# Designing a nanobody against MglA

The target was the gliding-motility protein MglA: MSTPLEILVYGPDDAGKRSNVGVCYESTSPQRRTGPIALLLGNGFARAYEVRPSLFRVTCPALRLTLLGSSQTPQSVRWELMRRAAGVLFVADSQRDRQNVNHRFLEDLELGLAASGREMAAVPLVLQYNKRDLRGAVGVEEMRTGLNPWFPLVPDFEAMAGVVHGPGVLDSLEGLVLRLG

The starting nanobody, numbered sequentially rather than by an antibody scheme: QVQLVESGGGSVQAGGSLRLSCAASGRTLSGHRMAWFRQAPGKERENVAVILPSGGTTYYAESVKGRFTISRDNAKNTVYLQMNSLKPEDTAVYYCAATNRRGPSALKPESFDYWGQGTQVTVSS

Predicted complex (target, then binder):
């Protein structure tokens, strides 16, 4: 069996990264999943979950879904995870007062990938506009304009990772798997 | 509207140090991503360093990592580049750049809206 592809689940604190991993993990049969796994990285750590999803419409390799270990993770640790990533699921918070922090985390992702010699346009990446269930969520077109400036657009998805069954989570991850080479 | 003015360039022997400053006028740049670029004769303009608006995240090109430090003083509307252990290969015109535009690349010249006129740095053997 080949080594799992490392998927970095990135984005602002409380944007729904853990809920995304939880939806994927719980939708995977117990025999096909393992975690949490602690990854020690210099002066910090990351948390990972290994899954072999069976519910995607496409053949899916084994994945390692990796999260930062704490909200105060140093730049060196964040950027090491970016260096290791085969693909990135970026989880953005749809709340109006969270749009600046979405942008800052996306800029940090770009710089961290560049530090490993990779352009963001060349890394498999999908954007998820999470928390669509909340009253006052910013419209998708407005978020797209602010977070998805590329041509062609990075694939983007709506999600409600915190509600029952996490609508949009598996669609986002499947979209990312399609971009893995 | 926005003017960026670099200063601090000059000639120095290899191993020496210089500190470049980029003062902004016409608009406060505290919310802007700031960068230094350089262009040597016969070469394309290349990114040297980037600093995000908060000042907590910095990026350096591999050729200058460990030797150069970018910093910002938002109260003075100024960004700095401290250049230590200079080499002849660092000889170039250095440009300050700024943007608050959300874009696909933090490193490419096309992603920056405001540019200074440049300051010459010459490092002799």
């Amino acid at each position: 069996m080949s080594t799992p592809l490392e998927i970095l689940v990135y984005g602002p604190d409380d944007a729904g990264k853990r809920s995304n991993v939880g939806v994927c993990y719980e939708s995977t049969s117990p025999q096909r999943r393992t975690g949490p796994i602690a990854l020690l990285l210099g002066n910090g750590f990351a948390r990972a979950y290994e899954v072999r999803p069976s519910l995607f419409r496409v053949t899916c390799p084994a994945l390692r879904l990796t999260l930062l270990g704490s909200s105060q993770t140093p730049q060196s640790v964040r950027w090491e995870l970016m260096r290791r990533a085969a693909g990135v699921l970026f989880v953005a918070d749809s709340q109006r007062d969270r749009q600046n922090v979405n942008h800052r985390f996306l800029e940090d992702l770009e710089l961290g990938l560049a530090a490993s010699g990779r352009e963001m346009a060349a890394v498999p990446l999908v954007l998820q506009y999470n928390k669509r269930d909340l009253r006052g969520a910013v419209g998708v077109e407005e978020m797209r304009t602010g977070l998805n400036p590329w041509f062609p657009l990075v694939p983007d998805f709506e999600a409600m990772a915190g509600v029952v069954h996490g609508p949009g989570v598996l669609d986002s991850l499947e979209g990312l798997v399609l971009r893995l080479g | 509207q926005v003017q960026l003015v670099e200063s601090g360039g000059g000639s120095v022997q290899a191993g020496g140090s210089l500190r470049l400053s980029c003062a902004a006028s016409g608009r406060t740049l505290s919310g802007h991503r700031m960068a230094w670029f350089r262009q040597a004769p016969g070469k394309e303009r290349e990114n040297v360093a980037v600093i995000l608006p908060s000042g907590g995240t910095t990026y350096y090109a591999e050729s200058v990592k460990g030797r150069f430090t970018i910093s910002r003083d938002n109260a003075k509307n100024t960004v700095y580049l401290q250049m230590n252990s200079l080499k002849p290969e660092d000889t170039a015109v250095y440009y300050c750049a700024a943007t608050n535009r959300r874009g696909p690349s933090a490193l490419k010249p096309e992603s920056f809206d405001y540019w200074g006129q440049g300051t010459q740095v010459t490092v002799s053997s």

All structures and outcomes here were computed, and none was measured in an experiment.

## CDR2 and CDR3 along the target's helices

The first variant was Pro53Asp + Leu107Asp. The binder's Pro53, in CDR2, lay against target Arg104, and its Leu107, in CDR3, against target Ala114. This was a far poorer predicted binder than the start, with no reliable pose. Burying charge may have been costly, but neither edit could be blamed individually.

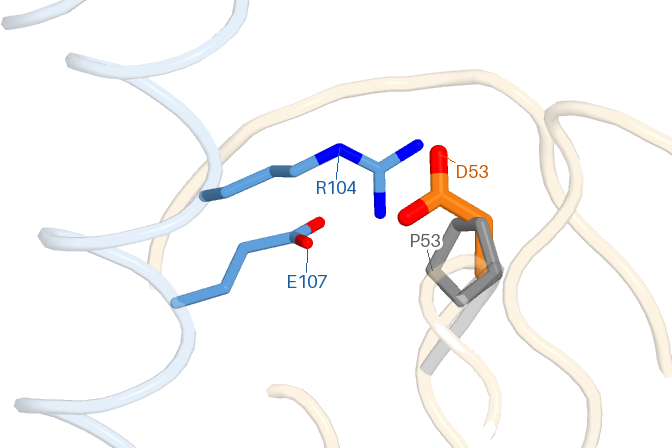
Pro53Asp overlaid on the earlier pose, with the old side chain gray, the new one orange, and target Arg104 and Glu107 blue. In every panel, a dashed line is a polar contact in that particular model; the text follows the consensus of the predictions, so the two can differ.

Thr58Glu + Ser105Ala changed residues that made backbone hydrogen bonds to target Gln75 and Glu110, respectively. Predicted binding was much poorer, and the nanobody could not be placed with confidence. Backbone bonds can survive a side-chain swap, so those contacts did not explain the loss.

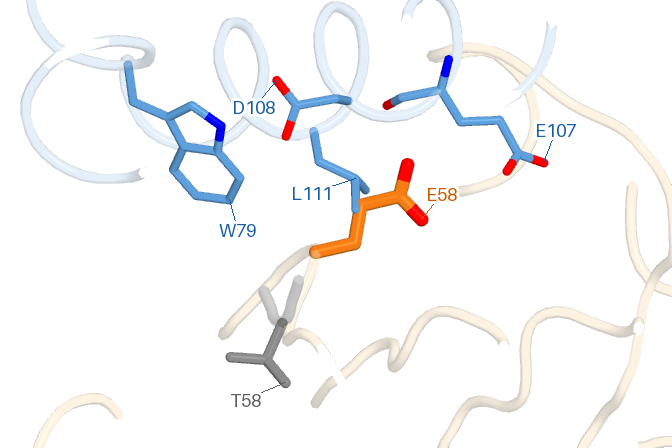
Thr58Glu overlaid on the earlier pose, with target Trp79, Asp108 and Leu111.

Leu107Thr altered only the residue touching target Ala114. It too gave a far poorer predicted binder with an uncertain pose. Threonine was probably too short and polar to cover alanine's methyl group well.

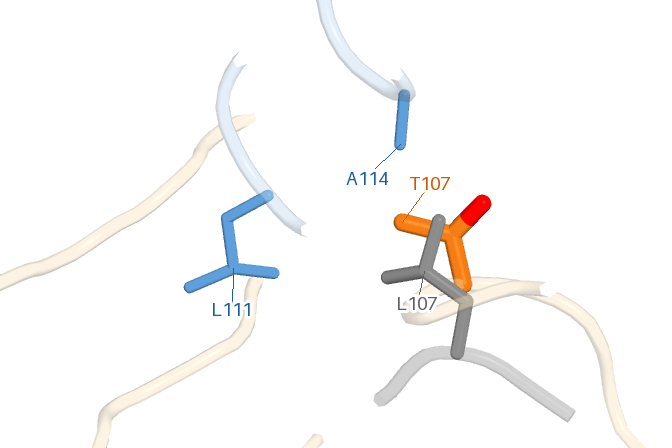
Leu107Thr beside target Leu111 and Ala114.

## CDR3 and the surface around target Trp150

In Thr58Ser + Arg102Phe, the old threonine had a backbone bond to target Gln75, and the arginine rested on target His103. This variant was a better predicted binder and became the running best. Ser58 kept the bond, while Phe102 reached target Leu106, Glu107, Pro149 and Trp150. An aromatic ring plausibly suited this largely nonpolar patch, although the pair of edits left the credit unresolved.

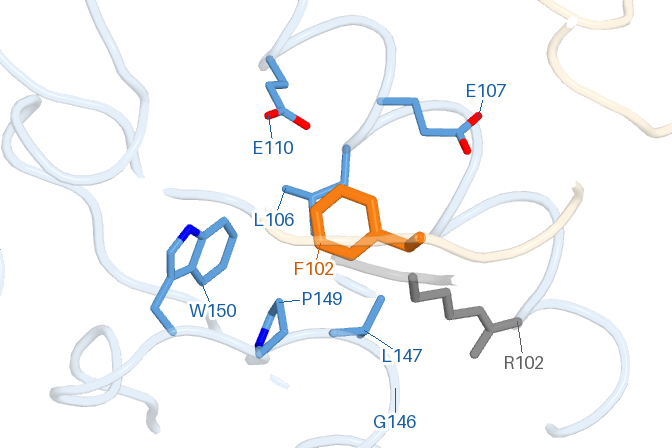
Arg102Phe among target Leu106, Glu107, Pro149 and Trp150.

Pro104Phe replaced a binder proline that now leaned on target Pro149. The result was a far better predicted binder, and all three edits were carried forward as the running best. Target Glu110 gained backbone hydrogen bonds from binder Gly103 and Phe104, lost those from Ser105 and Ala106, and formed a salt bridge with binder Arg33. Phe102 added target Leu147, while binder Tyr59 left target Ala114. Proline restricts the backbone and lacks an amide hydrogen, so its removal probably let the loop rearrange around the glutamate.

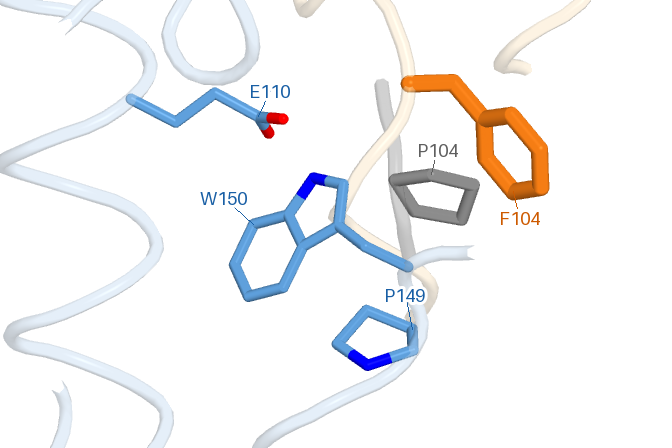
Pro104Phe with target Glu110, Pro149 and Trp150.

Phe102Tyr + Leu107Thr changed the ring lying between target His103 and Trp150, along with the leucine on target Ala114. This was a much poorer predicted binder than the running best and had no dependable pose. Since Leu107Thr had already been damaging alone, the result said little about tyrosine.

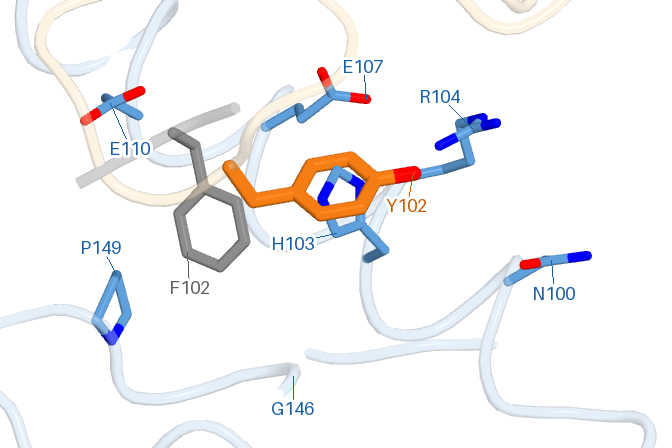
Phe102Tyr overlaid on the earlier pose, near target His103, Glu107 and Pro149.

## Around target Gln75, Trp79 and Leu111

Ser58Pro replaced the serine whose backbone bonded to target Gln75. It made a far poorer predicted binder, with no trustworthy placement. Proline's ring may have disrupted that bond or distorted CDR2.

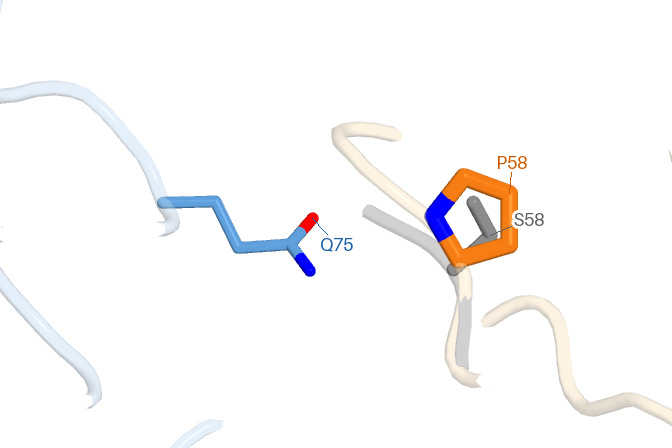
Ser58Pro overlaid on the earlier pose, next to target Gln75.

Next came Tyr59His + Ala106Met. Binder Tyr59 covered target Trp79, Leu111 and Ala115, and binder Ala106 sat against target Glu110 and Leu111. Predicted binding was far poorer, and no clear pose emerged. Histidine may have offered too little nonpolar surface, or methionine may have lacked room.

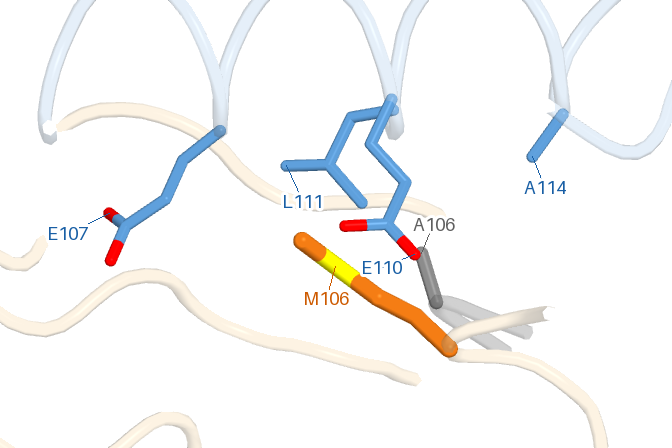
Ala106Met facing target Glu110, Leu111 and Ala114.

Tyr59Ser + Ala106Leu changed the same two neighbors of target Leu111. Again the variant was a much poorer predicted binder without a reliable pose. Like the previous pair, it removed the tyrosine and enlarged the alanine, so the two explanations remained entangled.

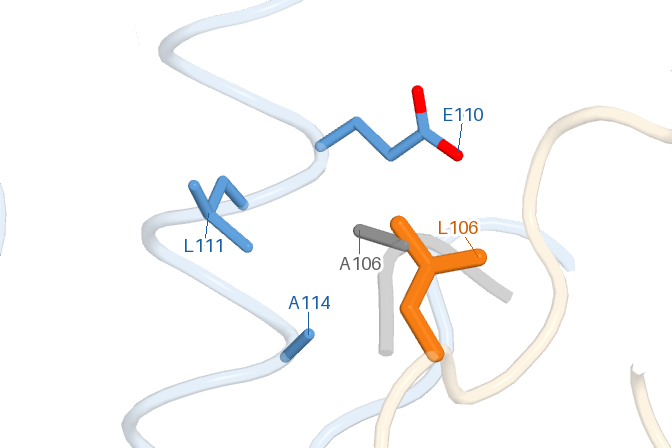
Ala106Leu facing target Glu110, Leu111 and Ala114.

Ser58Asp put a charge on the residue bonded to target Gln75. It was a far poorer predicted binder whose placement was uncertain. Together with the earlier variant containing Thr58Glu, it suggested that acids fitted badly here, perhaps because the target face already carried Glu107 and Asp108.

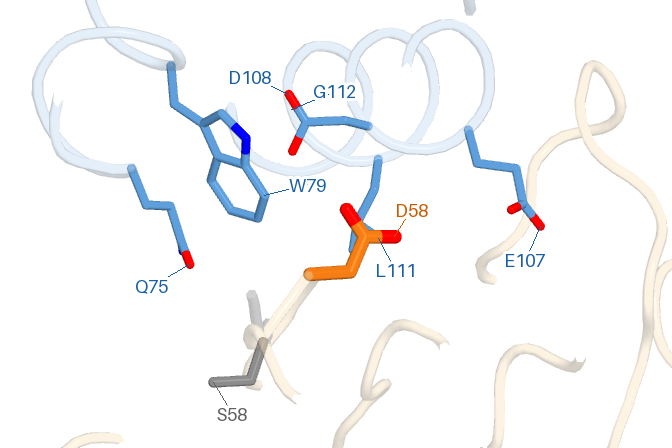
Ser58Asp overlaid on the earlier pose, with target Gln75, Trp79, Glu107 and Asp108.

## The side chains of CDR3

Phe102Arg restored the original residue where the ring had touched target His103, Leu106, Glu107, Leu147, Pro149 and Trp150. The reversion was a far poorer predicted binder. Arginine reached only His103. Target Glu110 regained its bonds to binder Ser105 and Ala106 but lost the Arg33 salt bridge, and CDR2 lost packing against target Gln75 and Asp108. This single edit isolated the importance of Phe102, which likely anchored the loop.

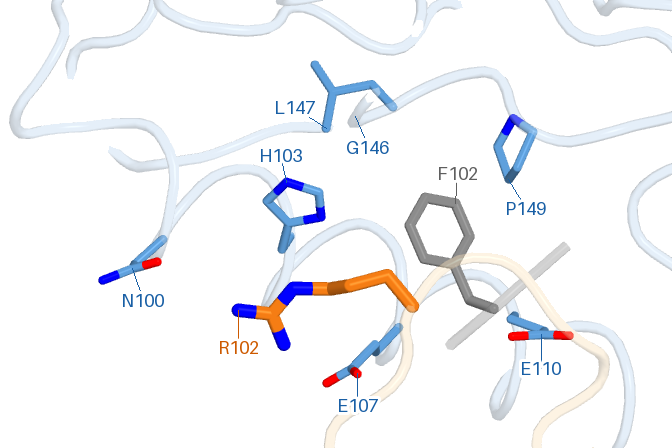
Phe102Arg among target His103, Glu107, Leu147 and Pro149.

Phe102Val offered the same patch a smaller hydrophobic side chain. Predicted binding was again much poorer. Valine touched only target His103, the pose shifted, and target Glu110 lost its links to binder Arg33 and Gly103, though some contacts formed elsewhere. Hydrophobicity apparently was not enough without the ring's reach and flat surface.

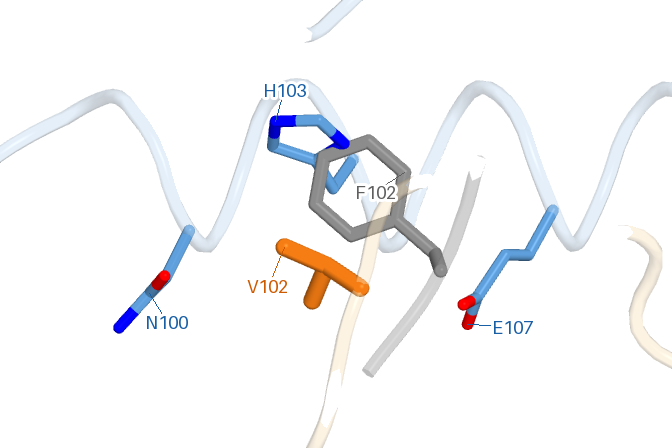
Phe102Val with the old binder overlaid on the new pose, near target Asn100, His103 and Glu107.

Ala106Tyr enlarged the alanine tucked against target Glu110 and Leu111. This far poorer predicted binder had no convincing pose. Because binder Tyr59 was intact, the edit at 106 was sufficient for the loss, most likely through crowding against the helix.

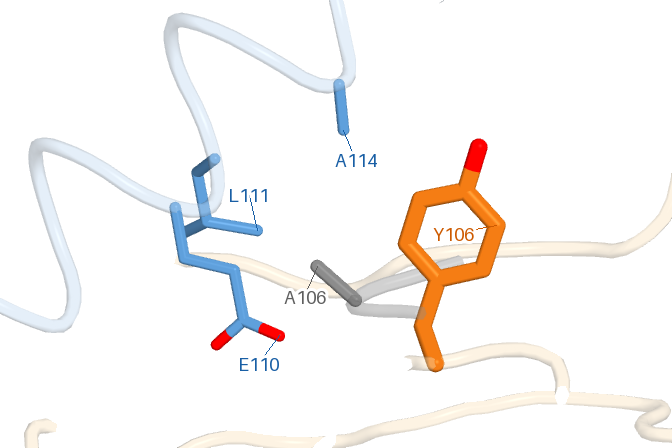
Ala106Tyr beside target Glu110, Leu111 and Ala114.

Leu107Ile swapped the leucine on target Ala114 for its isomer. The variant was a much poorer predicted binder. Isoleucine only grazed target Leu111 and Ala114. Among other rearrangements, the binder's Arg33 salt bridge disappeared and Phe102 lost target Leu106. Branching closer to the backbone may have unsettled the loop.

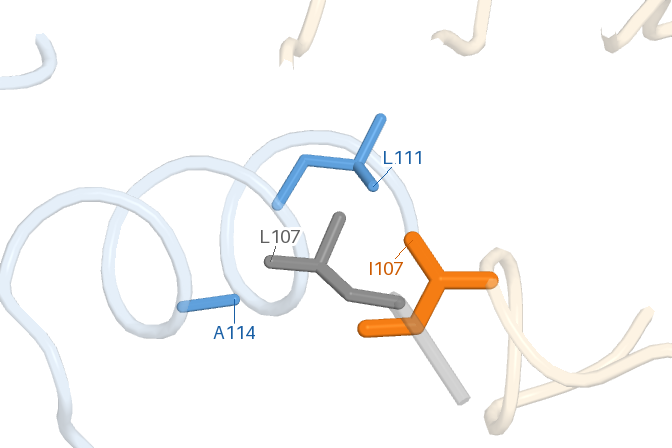
Leu107Ile beside target Leu111 and Ala114.

Leu107Phe brought a ring to that same contact with target Ala114. Predicted binding was far poorer, leaving the pose unresolved. Taken with threonine and isoleucine, this implied that the site depended on leucine's shape as well as its nonpolar character.

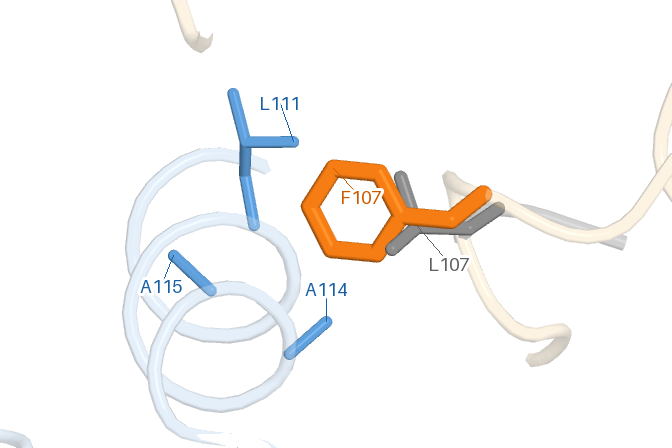
Leu107Phe with target Leu111, Ala114 and Ala115.

Phe104Val changed the residue whose backbone bonded to target Glu110. It was a comparable predicted binder, and the running best kept Phe104. Valine only brushed Glu110, so neither the ring nor that particular bond seemed essential. The earlier gain had probably come mainly from removing proline.

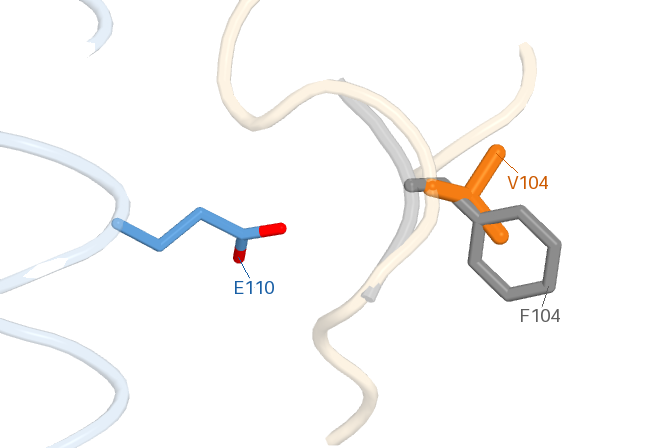
Phe104Val next to target Glu110.

## CDR1 and CDR2 near target Arg104

Pro53Trp + Tyr59Leu replaced the proline on target Arg104 and the tyrosine over target Trp79, Leu111 and Ala115. The outcome was a far poorer predicted binder that could not be reliably positioned. Tryptophan's bulk, the missing tyrosine ring, or both could have been responsible.

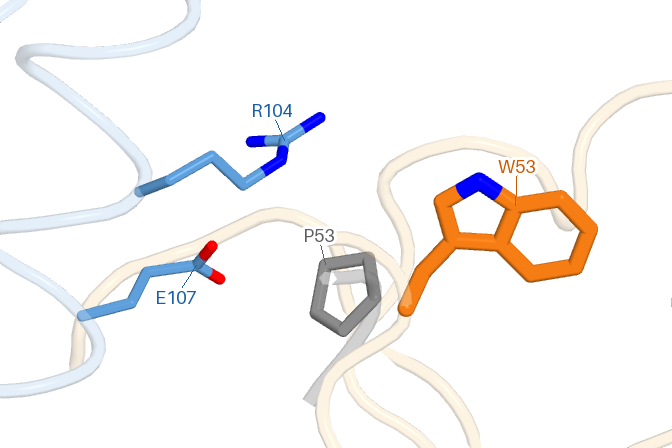
Pro53Trp overlaid on the earlier pose, near target Arg104 and Glu107.

Gly31Met added a side chain to a CDR1 glycine that scarcely reached target Arg104. It yielded a much poorer predicted binder. Methionine found no consistent partner on the target, so contacts did not explain the loss. The loop may have needed glycine's flexibility.

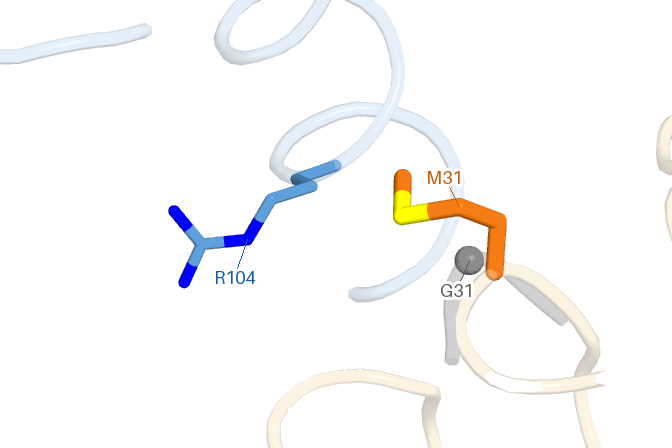
Gly31Met near target Arg104.

## The interface as a whole

The best design overall carried Thr58Ser + Arg102Phe + Pro104Phe. It was a far better predicted binder than the start, with a confidently modelled interface.

Its sequence: QVQLVESGGGSVQAGGSLRLSCAASGRTLSGHRMAWFRQAPGKERENVAVILPSGGTSYYAESVKGRFTISRDNAKNTVYLQMNSLKPEDTAVYYCAATNRFGFSALKPESFDYWGQGTQVTVSS

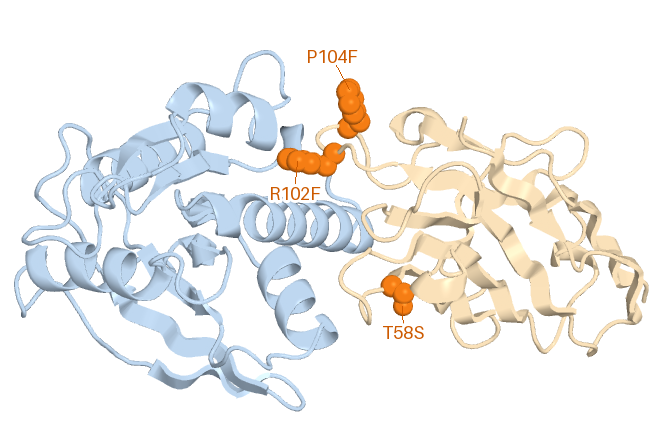
The final complex, with MglA pale blue, the nanobody pale orange, and the side chains that differ from the start as orange spheres.

In the binder's CDR3, the predictions favored phenylalanine at 102, spanning the target helix around Leu106 and the loop at Pro149 and Trp150. Position 104 accepted phenylalanine or valine, and seemed chiefly to need a proline-free backbone as the loop gathered around target Glu110, also the partner of binder Arg33. Against the helix, the preferred residues were a small alanine at binder position 106 and leucine specifically at 107.

In CDR2, the favored design had serine at 58, bonded through its backbone to target Gln75, and Val50, Leu52 and Tyr59 around target Leu111. Keeping binder Pro53 and Tyr59 looked prudent, although neither was edited alone. The predictions argued against arginine or valine at binder position 102, bulk at 106, reshaping 107, proline or an acid at 58, and methionine at 31.